Researcher: The target is guanylate kinase from Candidatus Saccharibacteria: MGRIVTLSGPRGIGKTTVIEKLRDDHGIMPIVPFATRPPRSGERDGIDYHFVSKSEFGELAASTPMFDVLETPSGIYGTPLKVLEQALDEGDDRTFNVATHTALQLREQLRARGAGFVRTTLLLPAAWSDIAIQMRQHGVPEDEIAARLAVEPTDLSLMPQFDQVVINRIGQLDRTVTDIVEYLGR

The starting binder is: SREEEIRRIERRFKRLMRLAGELIDYAVENFKNLPPEEQEKIIEALHDILIFLVEAYNEFKRRNR

The predicted pose of the binder on its target:
């Protein structure tokens, strides 16, 4: 049986970069959710998200149970529950980029399959300002940075419920990835 | 026993981290009417405290696994 390693954290913490490193260096493939927004710079259909129309998403959600439908100003996101169950059945570990409360909900919903099939990881910046610094370095406009920092809190009070909390320091991606892999016992 | 003491200390770390996170969440949502620099300074200070607690907790777990 495979495991799902959830990755949660503030917007701009670098979850996608961590997921790519886990994939490239350790063969841990991501679960690909659905999104109704257009791809951002560098995002690829079928790799980062299945980018679909709102109409296509509506048909999907009407035809099969969804795990985590989230409506945001930028679009609708979600993952069919069967995709998550198939990932567990296939025997390989997978990463899953999800919100803080969603990670805990997934672990609870899949508890009947056995302890340890969902491993929840929360990424935190070393300093609150690091998120803005990283976004500027990636060319994010200042008004978009402000909008992302003003959006939904990470629900940090939920942090003690996570299996692992990792501080993702600027310039220390390899350490962050190593900490996650060591926690998995790989 | 040593295991009971380790669990007790772990629960204390978790309680402190939960409270620090709750204070950050509260400050983000409820101090929006402060000048942005003042709100950010408060959040940065609370976040620094949270990170110190997280680092201490992770070290504690590493030494007692």
């Amino acid at each position: 049986m495979g495991r799902i390693v959830t990755l949660s954290g503030p917007r701009g913490i670098g979850k996608t970069t961590v997921i790519e490193k886990l994939r490239d260096d350790h063969g841990i493939m991501p679960i690909v959710p659905f999104a109704t927004r257009p791809p951002r710079s560098g995002e690829r259909d079928g790799i980062d998200y299945h980018f679909v129309s709102k109409s296509e998403f509506g048909e999907l959600a009407a035809s099969t149970p969804m795990f985590d439908v989230l409506e945001t100003p930028s679009g609708i996101y979600g993952t069919p529950l069967k995709v998550l169950e198939q990932a567990l059945d296939e025997g390989d570990d997978r990463t899953f980029n999800v919100a803080t409360h969603t990670a805990l909900q997934l672990r609870e919903q899949l508890r009947a399959r056995g302890a340890g099939f969902v491993r929840t990881t929360l990424l935190l910046p070393a300093a609150w300002s690091d998120i803005a610094i990283q976004m500027r370095q990636h060319g994010v406009p200042e008004d978009e940075i402000a909008a992302r920092l003003a959006v939904e809190p990470t629900d940090l009070s939920l942090m003690p419920q996570f299996d692992q909390v990792v501080i993702n320091r600027i310039g220390q991606l390899d350490r962050t990835v190593t900490d996650i892999v060591e926690y998995l016992g790989r | 026993s040593r295991e009971e003491e380790i669990r007790r200390i772990e629960r204390r770390f978790k309680r402190l981290m939960r409270l620090a996170g709750e204070l950050i969440d509260y400050a983000v949502e409820n101090f929006k009417n402060l000048p942005p620099e003042e709100q950010e300074k408060i959040i940065e200070a609370l976040h620094d405290i949270l990170i110190f607690l997280v680092e201490a907790y992770n070290e504690f777990k590493r030494r007692n696994r």

Where do they meet?

Modeller: The binder's first helix lies along the target's Asp155 to Pro160, while its second reaches Leu124 to Trp128, Met159, Val165, Ile167 and Arg169. Numbers up to 65 are the binder's; higher ones are the target's. All structures and outcomes here are computed, not measured.

Researcher: What's the likely effect of the first step, p.Asp25Glu, p.Gln39Ile and p.His47Tyr?

Modeller: Likely a gain in binding. Tyr47 keeps histidine's hydrogen bond to the Pro125 backbone and additionally reaches Leu156. The longer Glu25 hydrogen-bonds to Ser157, apparently easing repulsion from Asp155, while Ile39 makes no lasting contact. Credit can't be divided, and all three enter the parent, the best design so far.

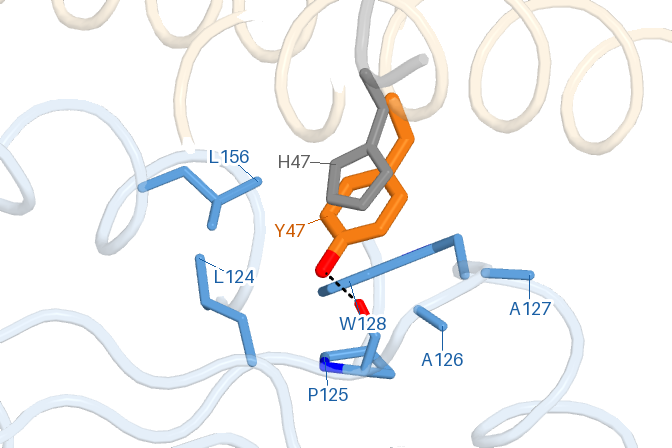
p.His47Tyr near the target's Pro125, Trp128 and Leu156, with the old side chain gray, the new orange and target residues blue. Only one of the repeated predictions is pictured each time, with dashes for its possible hydrogen bonds; the text follows the consensus of the predictions, so the two can differ.

Researcher: With p.Glu37Lys and p.Asn58Leu, would it lose grip?

Modeller: No, its predicted grip tightens. Lys37 grazes Ala146, and Leu58 trades a hydrogen bond to the Val165 backbone for light contact with Val165 and Ile167. Binder residues 39, 40 and 43 gain contacts at Leu149 or Ala150, so the second helix may sit better. Both substitutions carry forward.

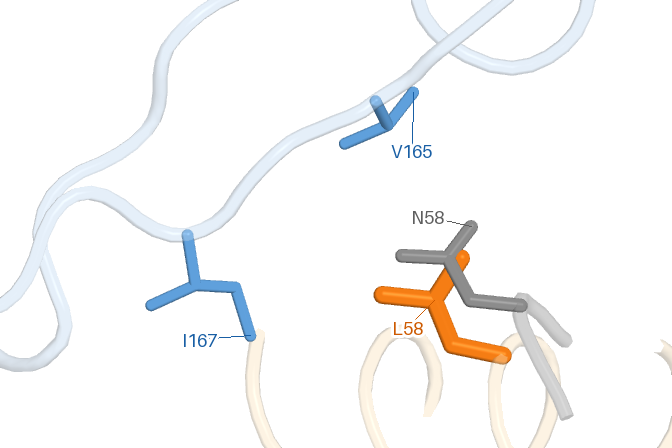
p.Asn58Leu beside the target's Val165 and Ile167.

Researcher: Your verdict on p.Arg18Tyr, p.Pro36Met and p.Leu58Lys: help, hindrance or neither?

Modeller: A predicted hindrance. Tyr18 meets Ser157 and Lys58 regains the Val165 hydrogen bond, but Met36 touches Ala150 where proline lay against Ala146 and Ala147. Ile39 and Glu40 lose their contacts nearby, which may explain the cost. The parent stays.

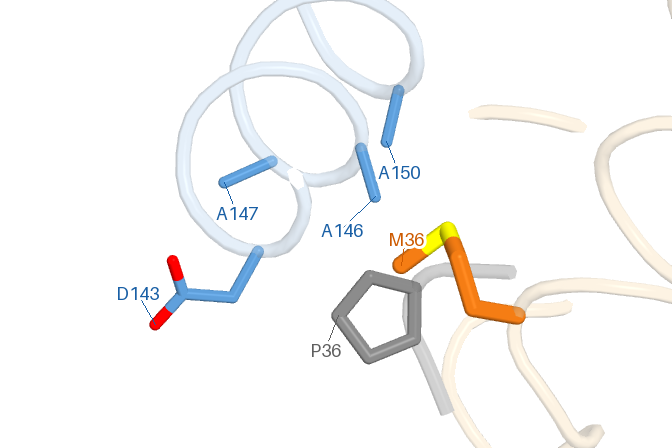
p.Pro36Met near the target's Ala146, Ala147 and Ala150.

Researcher: What should p.Glu22Gln with p.Tyr47Phe do?

Modeller: Likely no real change, so neither is kept. Gln22 sits closer against Ser157. Phe47 loses the Pro125 hydrogen bond but still contacts Pro125, Ala127, Trp128 and Leu156, suggesting the ring matters more than the hydroxyl.

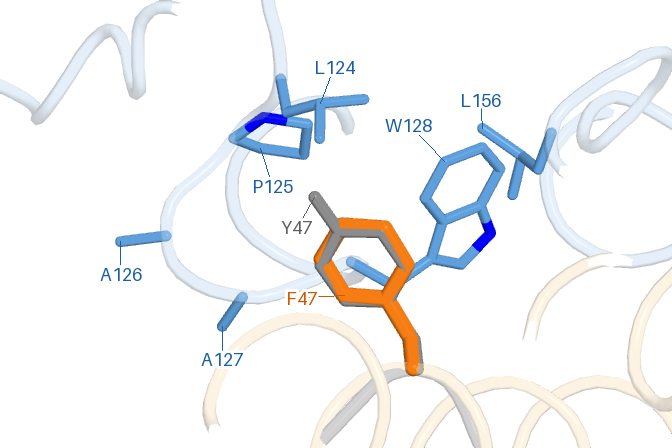
p.Tyr47Phe among the target's Pro125, Ala127, Trp128 and Leu156.

Researcher: Would p.Gly21Met with p.Glu25Tyr loosen its grip?

Modeller: Yes, sharply, in the prediction. In this parent, Glu25 hydrogen-bonds to the backbone from Asp155 to Ser157 and to the Ser157 side chain; Tyr25 merely brushes Pro153. Met21 adds contacts where glycine hardly reached, yet Ile24 and Leu50 lose Leu156, as though the bulk props the helices away.

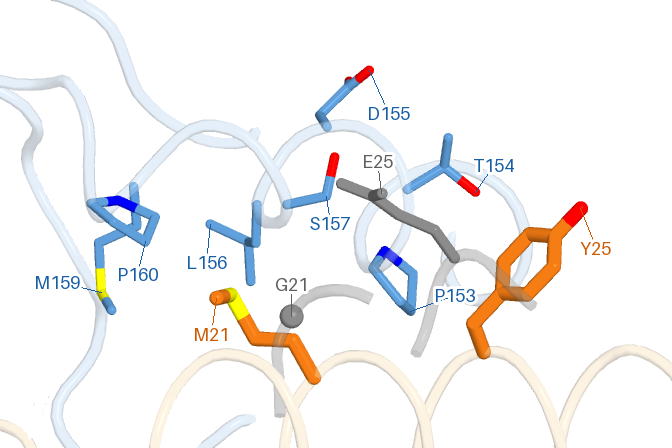
p.Glu25Tyr and p.Gly21Met along the target's Pro153 to Pro160.

Researcher: Do p.Arg18Phe and p.Gly21Leu help or hinder?

Modeller: They are predicted to hinder greatly. Phe18 loses arginine's slight contacts. Leu21 presses against Leu156, Ser157 and Pro160, while Lys14 loses Pro160, Ile24 loses Leu156, and Glu25 loses its Asp155 hydrogen bond. Again, position 21 seems short of room, though neither substitution there is isolated.

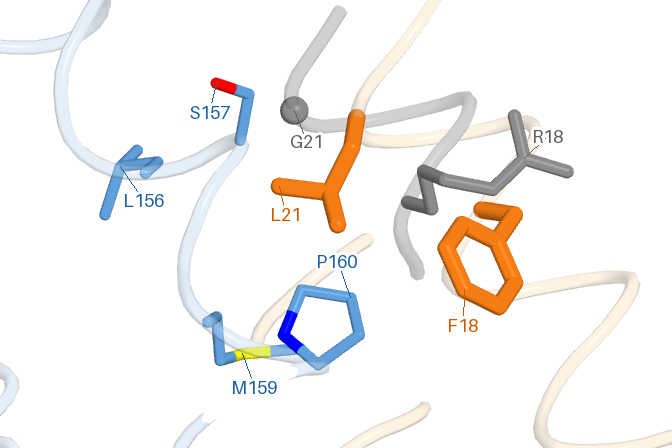
p.Gly21Leu and p.Arg18Phe facing the target's Leu156, Ser157 and Pro160.

Researcher: What's the likely effect of p.Val28Arg with p.Tyr47Glu?

Modeller: Likely a large loss. The binder can't be placed reliably, so the new contacts are unknown. Val28 lay against Pro153 and Tyr47 filled a largely nonpolar patch; putting charges there plausibly costs too much, since they would have to shed water.

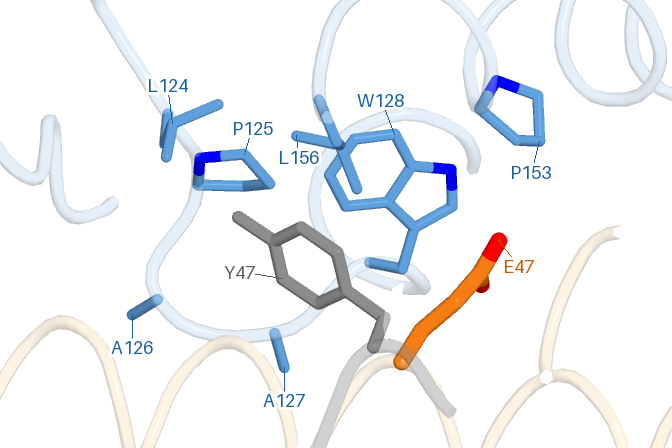
p.Tyr47Glu with the target's Pro125, Trp128 and Leu156.

Researcher: Would it lose grip with p.Glu22Asn, p.Glu40Tyr and p.Lys61Arg?

Modeller: No, its modelled grip stays about the same. Asn22 hydrogen-bonds to Ser157, Tyr40 adds Trp128 to glutamate's contacts with Ala146 and Leu149, and Arg61 skims Asp163. These additions bring no clear benefit, and the parent stands.

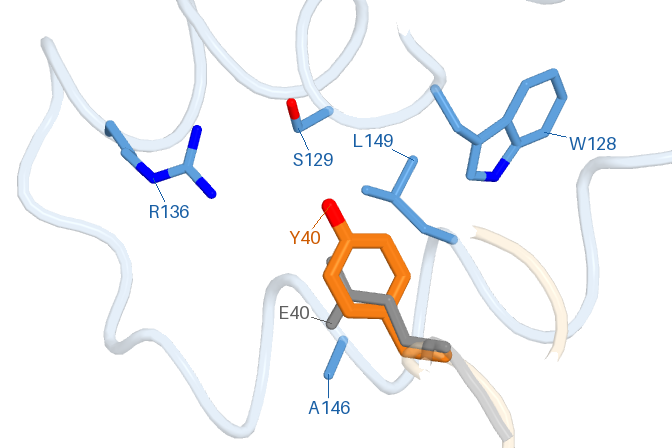
p.Glu40Tyr near the target's Trp128, Ala146 and Leu149.

Researcher: Your verdict on p.Met17Val and p.Leu50Gln?

Modeller: A hindrance, by prediction. Val17 keeps Met159 and adds Pro160. Gln50 still meets Met159 but replaces leucine's packing against Leu156 with a bond to its backbone, and Glu25 loses its Asp155 hydrogen bond. A polar amide probably suits these greasy neighbours poorly.

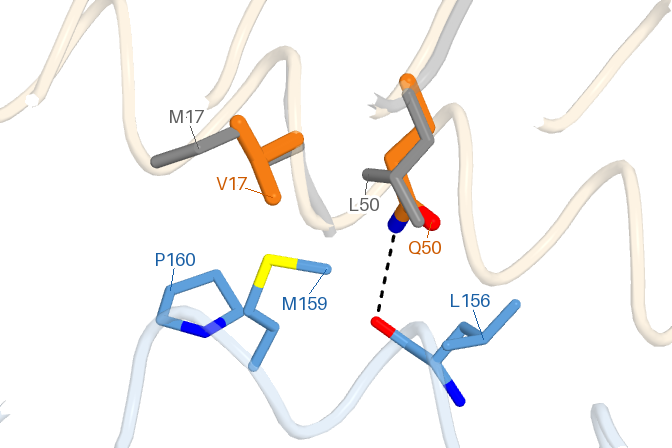
p.Met17Val and p.Leu50Gln around the target's Leu156, Met159 and Pro160.

Researcher: What do you expect from p.Glu25Tyr with p.Glu55Asp?

Modeller: Likely a loss in binding. Tyr25 rests on Thr154 without glutamate's hydrogen bonds. The shorter Asp55 keeps the salt bridge to Arg169 but no longer reaches Ile167. Either could contribute; the milder loss than with Met21 fits the idea of crowding at position 21.

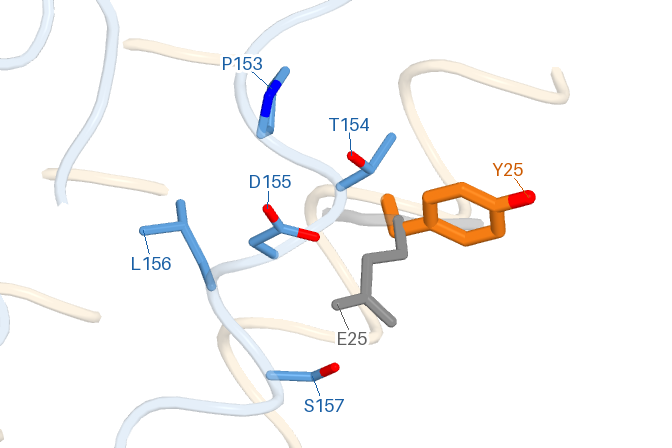
p.Glu25Tyr beside the target's Pro153 to Ser157.

Researcher: Would p.Ile24Val, p.Val28Ala and p.Lys37Glu weaken its hold?

Modeller: No, the predicted hold barely changes, and the parent remains. The smaller Val24 and Ala28 both keep Pro153, and Val24 keeps Leu156. Glu37 grazes Ala146 as lysine did, hinting that this charge mattered little in the earlier gain.

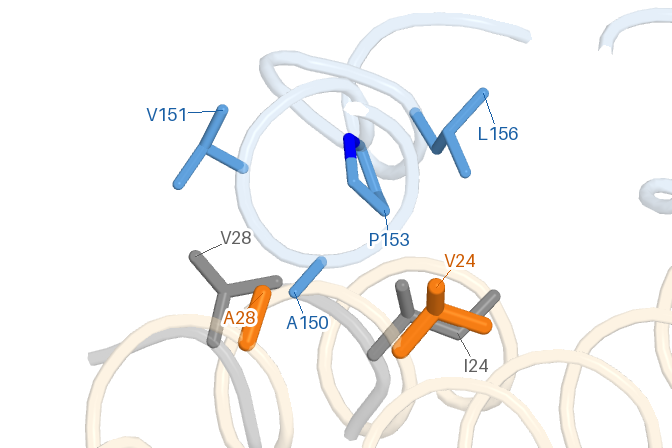
p.Ile24Val and p.Val28Ala near the target's Pro153 and Leu156.

Researcher: Are p.Lys14Met, p.Arg18Leu and p.Glu44His a help, a hindrance or neither?

Modeller: A computed hindrance. Met14 keeps Pro160, Leu18 leans on Ser157, and His44 meets Trp128 and Ser129 more fully than glutamate did. The contacts don't explain the loss.

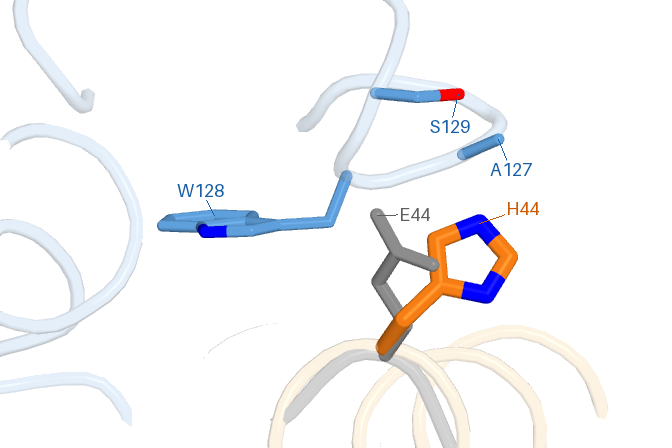
p.Glu44His beside the target's Trp128 and Ser129.

Researcher: What's the likely effect of p.Glu25Met, p.Lys37Phe and p.Glu40Ser?

Modeller: Likely no real change, so none is adopted. Phe37 makes no stable contact, and Ser40 keeps only Ala146. Met25 lies against Asp155, giving up the hydrogen bonds but also the repulsion between like charges. Those effects may offset each other, with a flexible chain fitting better than tyrosine's ring.

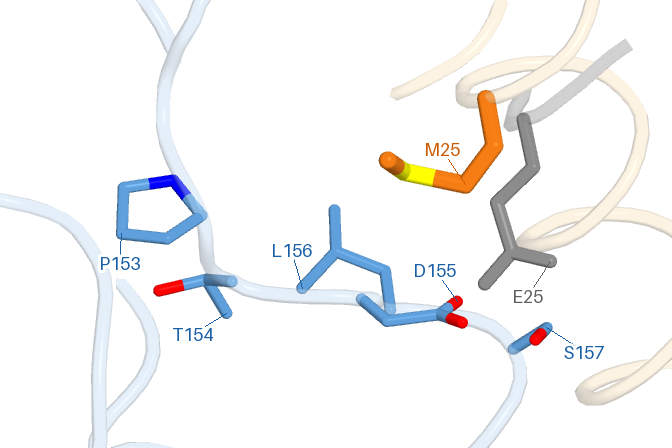
p.Glu25Met along the target's Pro153 to Ser157.

Researcher: Would it lose grip with p.Lys37Tyr and p.Glu40Tyr?

Modeller: No, the expected grip is much the same. Tyr37 only skims Ala146, like lysine. Tyr40 adds Trp128 and a hydrogen bond to Arg136, again without a clear return, so the parent stays.

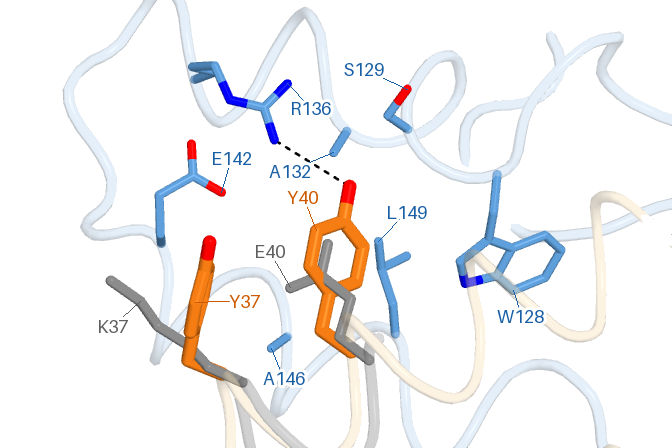
p.Glu40Tyr and p.Lys37Tyr near the target's Trp128, Arg136, Ala146 and Leu149.

Researcher: Your verdict on p.Glu40Leu with p.Val54Phe?

Modeller: A predicted help, and both join the parent. Leu40 offers Ala146 and Leu149 a nonpolar side chain in place of an acid. Phe54 keeps Met159 and Ile167 and extends to Val165. Better hydrophobic matching could explain the gain, despite Met17 losing Met159, Leu50 losing Leu156 and Ile51 losing Leu124. Neither substitution is isolated.

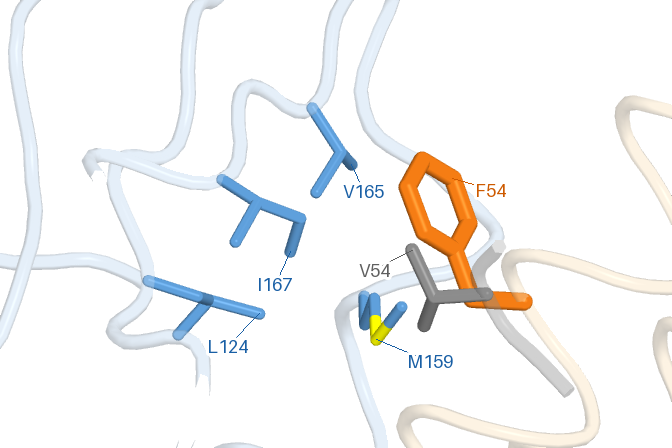
p.Val54Phe against the target's Met159, Val165 and Ile167.

Researcher: What's the likely effect of p.Arg18Ala with p.Glu55Gln?

Modeller: Likely no real change, and neither is kept. Ala18 brushes Ser157 and Pro160 as arginine did. Gln55 reduces the Arg169 salt bridge to a faint contact, suggesting that charge pair contributes little.

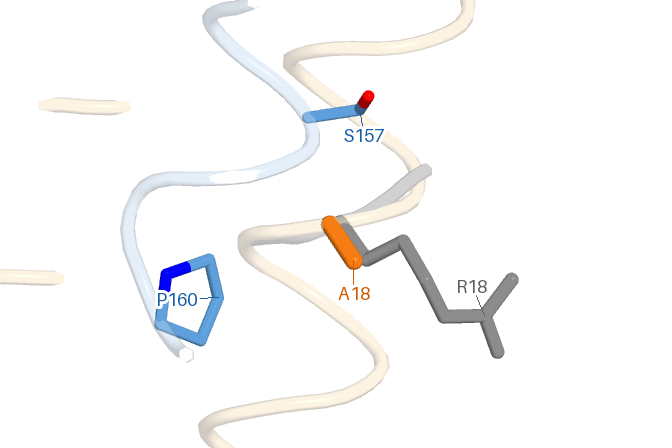
p.Arg18Ala near the target's Ser157 and Pro160.

Researcher: Which design comes out best overall?

Modeller: The one carrying p.Asp25Glu, p.Glu37Lys, p.Gln39Ile, p.Glu40Leu, p.His47Tyr, p.Val54Phe and p.Asn58Leu. It is predicted to bind far better than the start, with a confidently modelled interface: SREEEIRRIERRFKRLMRLAGELIEYAVENFKNLPPKEILKIIEALYDILIFLFEAYLEFKRRNR

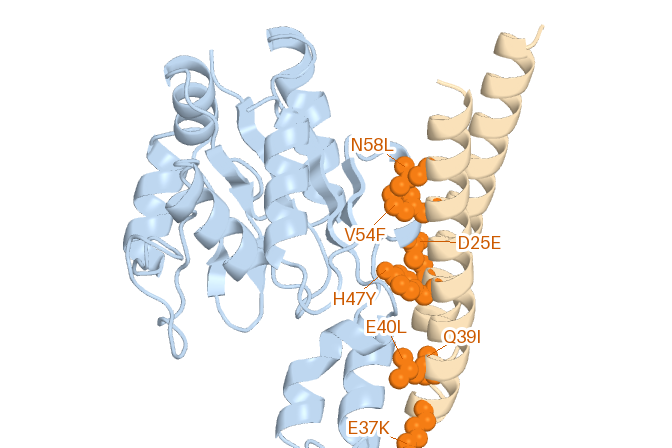
The final complex, target pale blue and binder pale orange, with side chains that differ from the start as orange spheres.

Researcher: What does this target want from a binder?

Modeller: The predictions favor a largely nonpolar second helix: an aromatic ring at 47 against Pro125, Trp128 and Leu156, leucine at 50 against Met159, and phenylalanine at 54 across Met159, Val165 and Ile167. Pro36, Ile39, Leu40 and Ile43 cover the target's Ala146 to Ala150 stretch.

On the first helix, they favor glycine at 21, modest nonpolar residues at 24 and 28 beside Pro153, and glutamate at 25 bonding to the Asp155 to Ser157 backbone, though methionine appears tolerated. The final salt bridges, Lys37 to Asp143 and Glu55 to Arg169, look secondary.

Since substitutions always come in groups, the warnings are inferences: avoid bulk at 21, tyrosine at 25, charges at 28 and 47, and a polar side chain at 50.